Designing a nanobody against a carp CARD domain-containing protein

Target, from Cyprinus carpio: MASTQQSAQEFLGNGHNLLTGSHLNCDPVIEALNQCKFFKTEDLNSIESADITQDKIKIILDLVISKGEEACYKFLKILDKKR

Starting nanobody: QVQLVESGGGLVQAGGSLRLSCVVSGSVSSSNIMGWYRQAPGKQRELVAAITSGGLTMYVDSVKGRFTISKDNAKKTVYLQMNSLKPEDTADYFCNLLSLSPGSPSVWGQGTQVTVSS

Predicted structure:
């Protein structure tokens, strides 16, 4: 069935490698998501444990996907604004 | 209703170029992501390139430097310029629009076939 609808969560899953391979500055994205109370302390610890930006992006994507569809839309809206 | 119509596919020799077009009809949210996907025979559909309404572009590693996604808002068209084509680029190419308004469904085009011969 070729006409399956795609959600924000599915887009992030399909685009995981595209986003981790981009030169995305993750600091403003982390700040914007934290202001929206996305992250618990343990989430922030996981993000900060990464040594390089690509690993931080991977952790952020996995967290956002795990938090559900609304979280995924919010993340994508933040990306759209941050160019 | 939003509809997407792809065009520009065809048969091309390796090393050649094609430009795919995706024309958007209907009313779309100002905040959206458009993507080009491809599906080769026997394989799952994969995202190749995407562009946000704010202009951020993204590519899979296998096409970086060869493919360019772009848009023309006046023509309501998204393009995929494909250069230095390889036989492994052979696939059905699909355009997708994801509205960033919660509850709004995504939209798929019908696809356009790209065949790259040796």
């Amino acid at each position: 069935m070729a006409s399956t609808q795609q959600s924000a969560q599915e887009f992030l899953g399909n685009g995981h490698n595209l986003l981790t391979g981009s030169h995305l500055n993750c600091d403003p994205v982390i700040e914007a998501l934290n202001q929206c109370k996305f992250f618990k302390t343990e989430d922030l610890n996981s993000i900060e444990s990464a040594d390089i930006t690509q690993d931080k992006i991977k952790i952020i994507l996995d967290l956002v996907i795990s938090k559900g569809e609304e979280a995924c839309y919010k993340f994508l809206k933040i990306l759209d604004k941050k160019r | 209703q939003v509809q997407l119509v792809e065009s520009g596919g065809g048969l091309v020799q390796a090393g050649g170029s094609l430009r795919l077009s995706c024309v958007v009809s209907g009313s779309v949210s100002s905040s959206n992501i458009m993507g080009w996907y491809r599906q080769a025979p026997g394989k799952q559909r994969e995202l190749v390139a995407a562009i946000t309404s704010g202009g951020l572009t993204m590519y899979v590693d296998s096409v970086k430097g060869r493919f360019t996604i772009s848009k023309d808002n006046a023509k309501k068209t998204v393009y995929l310029q494909m250069n230095s084509l390889k036989p492994e680029d052979t696939a059905d190419y699909f355009c997708n629009l994801l509205s960033l308004s919660p509850g709004s469904p995504s939209v798929w085009g019908q696809g356009t076939q790209v065949t790259v011969s040796s």

The site is mostly helical, with hydrophobic target residues F11, L18, L19, L76 and L79 alongside polar ones such as S7, N14, K77 and D80. At the start, the nanobody's I33, L47, A50 and L98 gather around target F11, while its S31, T52, S53 and G54 hydrogen-bond to target D80. Numbering is sequential along each chain, not by an antibody scheme.

All structures and binding effects here are inferred by computation, not observed. Each mutant is built on and compared with the current lead, initially the starting nanobody.

What happens with S31D in CDR1, S53G in CDR2, and L100E and S104D in CDR3?

Result: The mutant is predicted to bind far worse and is dropped. It has no reliable placement on the target. Nanobody S31 and S53 had hydrogen-bonded to target D80, and L100 lay against target L76 and K77. Putting acids near D80 and in place of a hydrophobic contact may be costly, but the mutations cannot be judged separately.

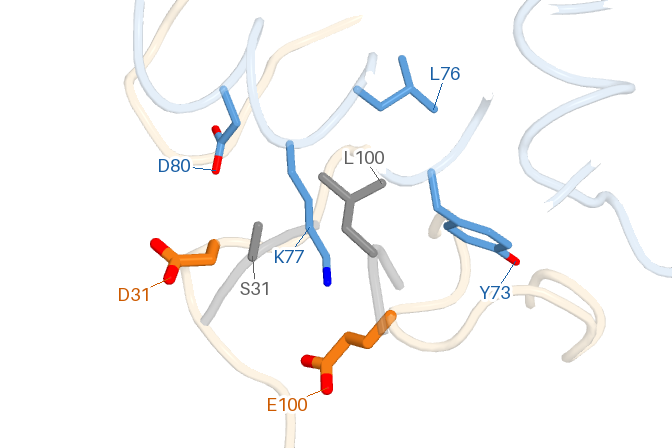
L100E and S31D laid onto the earlier design's pose near target Y73, L76, K77 and D80, with old side chains gray, new ones orange and target residues blue. Dashes in these pictures mark polar contacts in a single prediction; the text counts only contacts that most of the models share.

What does G55S do in CDR2?

Result: It is predicted to be harmless but no help, so the current lead stays. The glycine only grazes target R83, and serine finds no lasting partner, which suggests that this position contributes little.

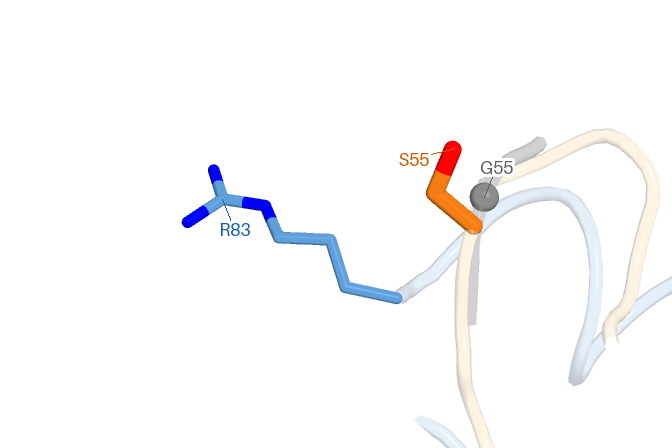
G55S with target R83.

How does T52F in CDR2 fare?

Result: It is predicted to stabilize the complex greatly and becomes the current lead. Threonine touched and hydrogen-bonded to target D80. Phenylalanine gives up that bond but lies across target L76, L79 and D80, and covering the leucines probably explains the gain. Elsewhere, nanobody Y37 shifts from target Q6 to N14, and nanobody M58 reaches target F11.

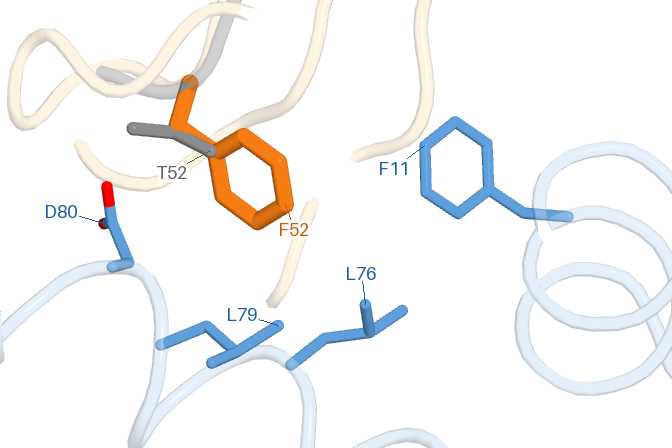
T52F with target F11, L76, L79 and D80.

What about I33H in CDR1?

Result: This mutant comes out far behind in the prediction and is discarded. Isoleucine rested against target F11 and L76, whereas with histidine no dependable binding arrangement emerges. A bulkier, polar ring probably fits poorly between these hydrophobic side chains.

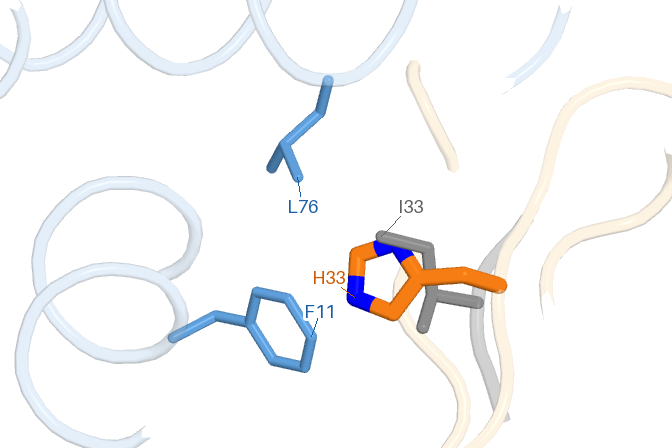
I33H with target F11 and L76.

What is the effect of S101N in CDR3?

Result: The prediction is essentially unchanged, and the current lead stays. Neither serine nor asparagine keeps a steady hold on the target. Neighboring L100 loses its contact with target Y73, at no evident cost.

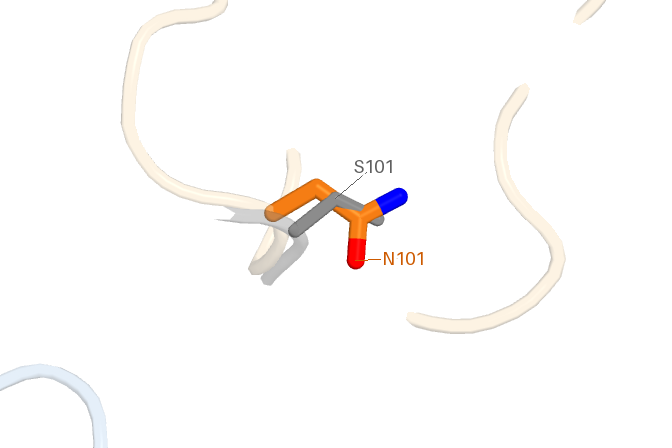
S101N, with no target residue close enough to draw.

How does F52H in CDR2 compare?

Result: It is predicted to destabilize the complex severely and is not kept. Histidine still touches target L79 and D80 but misses L76, and nanobody S53 loses its backbone hydrogen bond to D80. Having a ring is apparently not enough: the position seems to favor phenylalanine's larger, nonpolar surface.

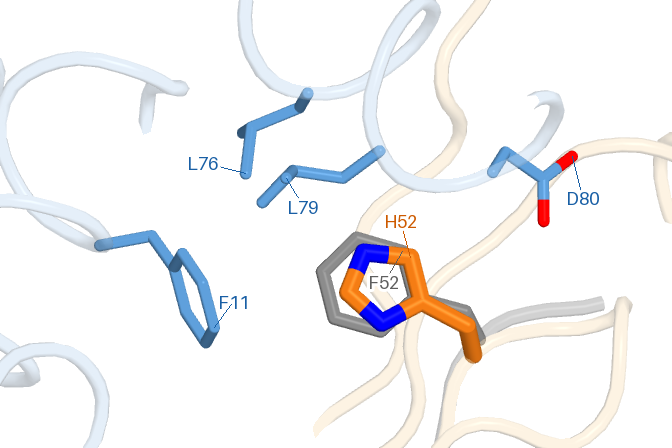
F52H with target F11, L76, L79 and D80.

What follows from N32E in CDR1, G54D and Y59F in CDR2, and L98E in CDR3?

Result: The set is predicted to be very harmful and is dropped. The model cannot place this mutant with confidence. Nanobody L98 had nestled against target S7, F11 and Y73, where a charge would be hard to bury. Positions 32 and 54 lay near target D80, which could repel the new acids. Either effect might contribute.

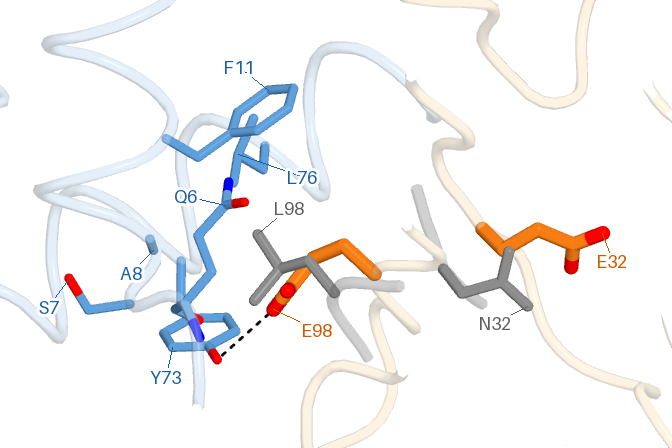
L98E and N32E with target Q6, S7, A8, F11, Y73 and L76.

How do I33V in CDR1, L56F in CDR2, and S101N and S106F in CDR3 fare together?

Result: The mutant is predicted to bind better and becomes the current lead, carrying all four forward. Nanobody F56 covers target L19, L24 and L79, where leucine only brushed L79. F106 lies against target S7, E10 and F11, where serine made only glancing contact. V33 keeps target F11 but lets go of L76, and N101 gains a backbone hydrogen bond to target Y73. The added aromatic surface is a plausible cause, though neither ring is tested alone.

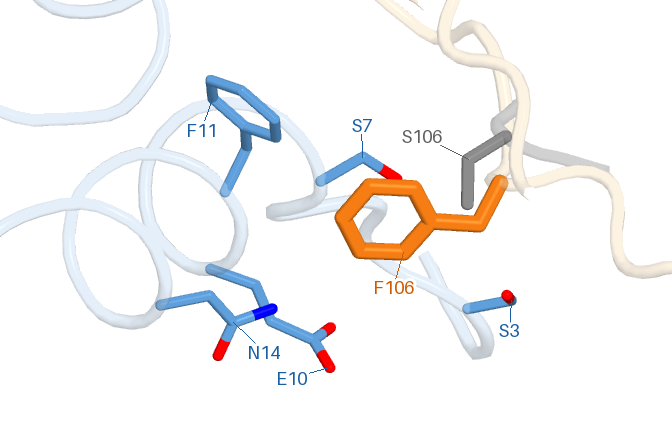
S106F with target S3, S7, E10, F11 and N14.

What happens with F52Y, F56Y and Y59F in CDR2, plus P105S in CDR3?

Result: This combination falls far behind in the prediction, and the current lead stands. No trustworthy arrangement on the target is found. Nanobody F52 and F56 both lay on target leucines, so tyrosine may bring hydroxyls where they lack room or partners. Positions 59 and 105 had little contact, but their mutations cannot be cleared of blame.

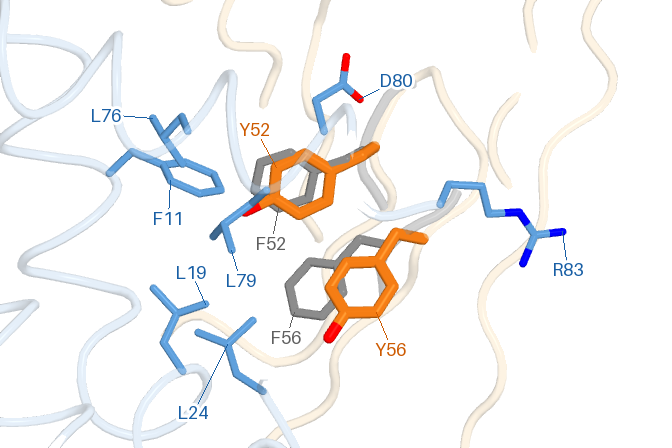
F52Y and F56Y with target F11, L19, L24, L76, L79 and D80.

What about F52R, S53G, F56Q and Y59T, all in CDR2?

Result: Predicted binding is much worse, so none is kept. The mutant's position on the target is uncertain. Charged arginine and polar glutamine replace rings that covered target L76, L79, L19 and L24, and glycine removes the serine hydroxyl near target D80. Losing that hydrophobic cover is a likely, though unisolated, cause.

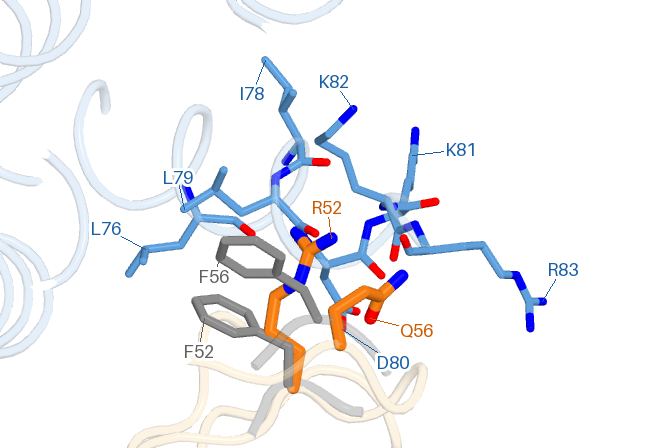
F52R and F56Q laid onto the earlier design's pose near target L76, L79, D80 and K81.

How does F52Y in CDR2 do alongside L98Y, L100M and S104I in CDR3?

Result: Together they are predicted to destabilize the complex strongly and are discarded. Nanobody Y52 keeps target L76, L79 and D80 but loses F11, as nanobody A50 also does. M100 loses target K77, and I104 lacks serine's backbone hydrogen bonds to target S7 and Y73. Yet Y98 adds target L76 and a hydrogen bond to the backbone of A8, so the contacts only partly explain the drop.

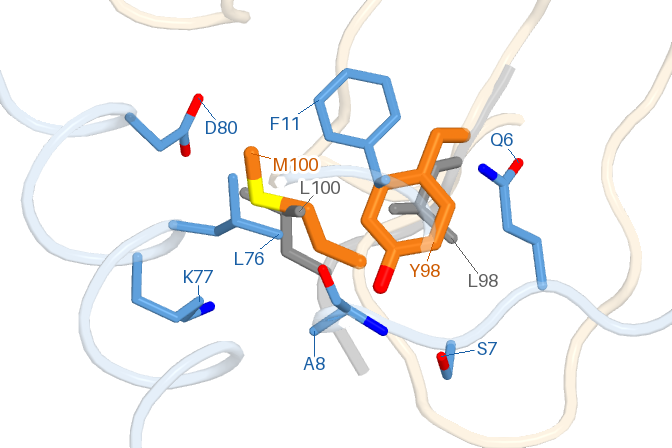
L98Y and L100M with target S7, A8, F11, L76, K77 and D80.

What comes of S53E and G54N in CDR2, with S99P and L100F in CDR3?

Result: The mutant comes out ahead in the prediction, and all four enter the current lead. Glycine 54 offered only a backbone hydrogen bond to target D80. Asparagine keeps it and also bonds to the backbone of target L79, D80 and K81. Nanobody F100 meets the same target L76, K77 and D80 as leucine did, and P99, like serine, only skims target Y73. E53 keeps its backbone bond but brings a like charge near D80, while nanobody S31 loses its bond to D80. N54 may outweigh these costs, although no mutation is isolated.

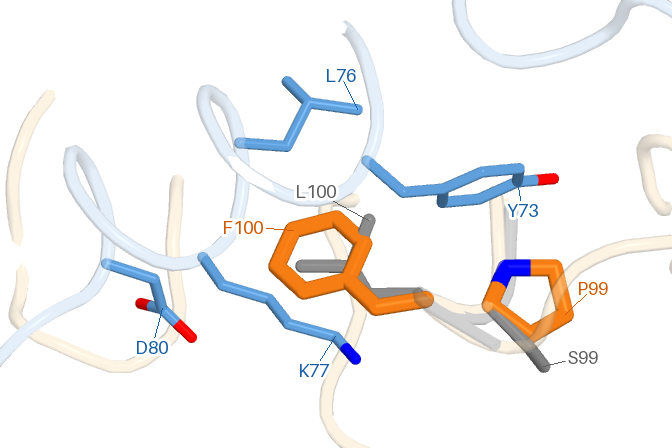
L100F and S99P with target Y73, L76, K77 and D80.

What does F52T, restoring the original CDR2 residue, do in this setting?

Result: It is predicted to bind worse, so phenylalanine stays. Threonine regains its hydrogen bond to target D80 but gives up L76 and L79, and nanobody N54 loses its bonds to the backbone of target L79 and K81. Again, covering the leucines appears to be worth more than the polar bond.

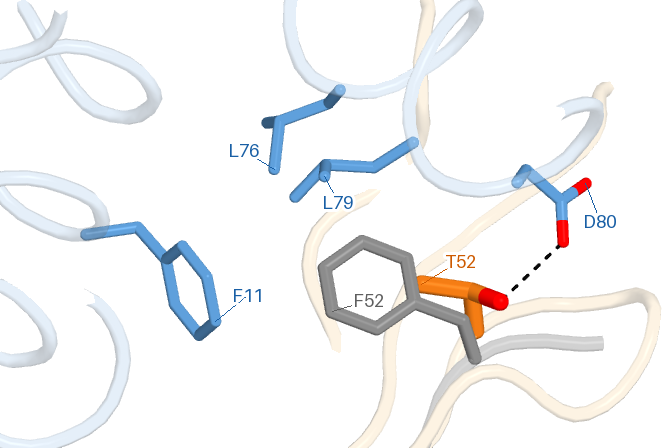
F52T with target F11, L76, L79 and D80.

How does N101T in CDR3 fare?

Result: It comes out about level in the prediction and is not adopted. Both residues only graze target Y73, and nanobody N54 loses its close fit against target K81 without evident penalty. Position 101 seems indifferent among the small polar residues tried.

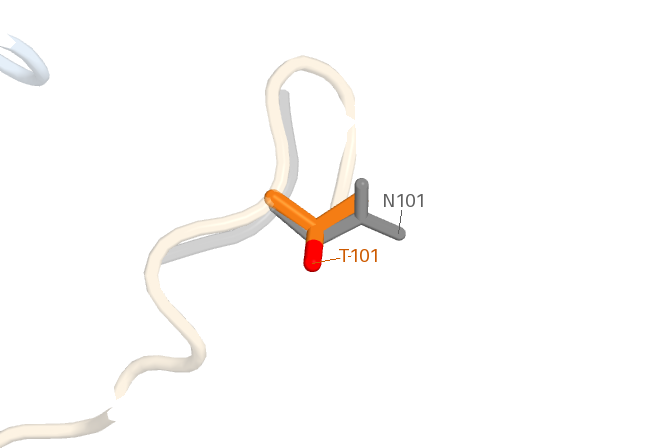
N101T, with no target residue near enough to show.

What happens with A50L and F52N in CDR2, and P102L and F106V in CDR3?

Result: These are predicted to be highly harmful and are dropped. The nanobody shifts on the target, with L50 touching target L18 instead of F11. N52 loses target L76 and L79, L102 slips from target Y73, and V106 gives up target S7, E10 and F11. Removing the rings while enlarging position 50 probably spoils the fit, with each mutation's share unknown.

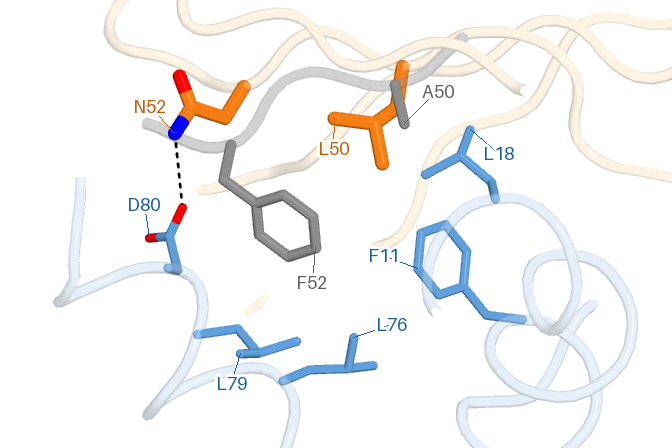
F52N and A50L with target F11, L18, L76, L79 and D80.

What about Y59H in CDR2, with G103T, S104F and F106Y in CDR3?

Result: The prediction puts this mutant far behind, leaving the current lead in place. Nanobody F104 lacks serine's backbone hydrogen bond to target S7, and Y106 keeps S7 but loses target E10 and F11. Nanobody Y37 also loses its bond to target N14. Positions 59 and 103 have little contact either way. The combined changes may disturb how CDR3 sits.

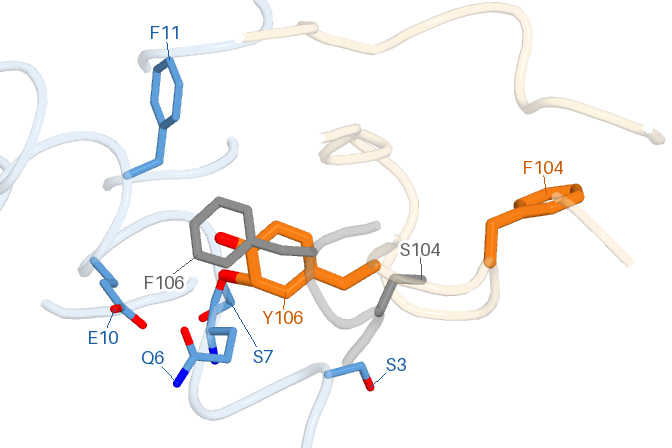
F106Y and S104F with target S3, Q6, S7, E10 and F11.

How does F56L in CDR2 do with L98F, F100Y and P105F in CDR3?

Result: The mutant is predicted to bind much worse and is not kept. Leucine 56 gives up target L19, S22 and L24. Nanobody F98 adds target A8, Y73 and L76, Y100 adds a hydrogen bond to target D80, and position 105 stays peripheral. However, nanobody L47 and A50 lose target F11. The larger ring at 98 may displace them, though the loss at 56 could matter as much.

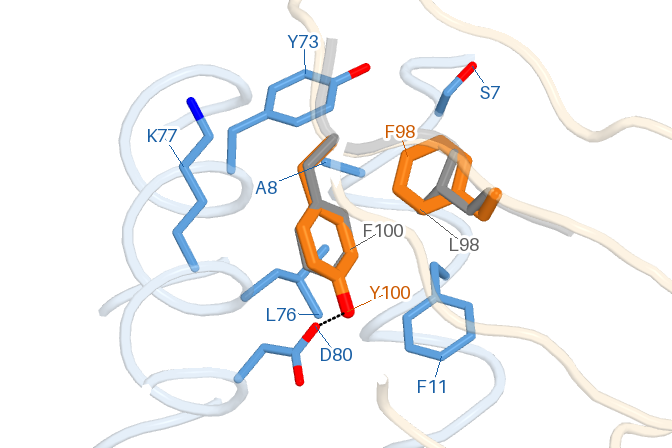
L98F and F100Y with target S7, A8, F11, Y73, L76, K77 and D80.

The best design overall carries I33V, T52F, S53E, G54N, L56F, S99P, L100F, S101N and S106F. It is predicted to bind far better than the starting nanobody, with a confidently modelled interface.

Final nanobody: QVQLVESGGGLVQAGGSLRLSCVVSGSVSSSNVMGWYRQAPGKQRELVAAIFENGFTMYVDSVKGRFTISKDNAKKTVYLQMNSLKPEDTADYFCNLLPFNPGSPFVWGQGTQVTVSS

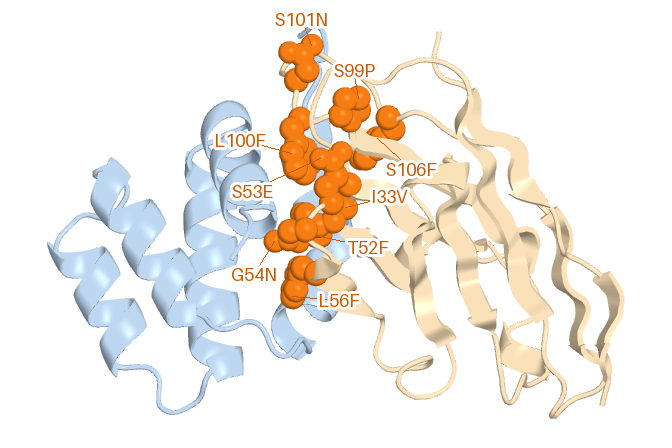
The final complex, with the target pale blue, the nanobody pale orange and side chains that differ from the start as orange spheres.

What does this target want from a binder?

The predictions favor hydrophobic cover for its leucines and F11. The clearest preference is phenylalanine at nanobody position 52, over target L76 and L79, where both threonine and histidine fall behind. With evidence only from combined mutations, they also favor F56 near target L19 and L24, F106 near target S7, E10 and F11, and leucine or phenylalanine at 100 against target L76 and K77.

Around target F11, the favored designs keep nonpolar side chains: valine or isoleucine at 33, L47, A50, M58 and L98. Hydrogen bonds complete the interface, from nanobody N54 to the target backbone around D80, from Y37 to target N14, and from the backbone of S104 to target S7. Positions 55 and 101 tolerate the small polar substitutions tried.

The predictions argue against histidine at 33 or 52. More tentatively, they disfavor charged or larger residues at 98, bulky residues at 104, and tyrosine in place of the interface phenylalanines, all of which appear only in combinations that fall far behind.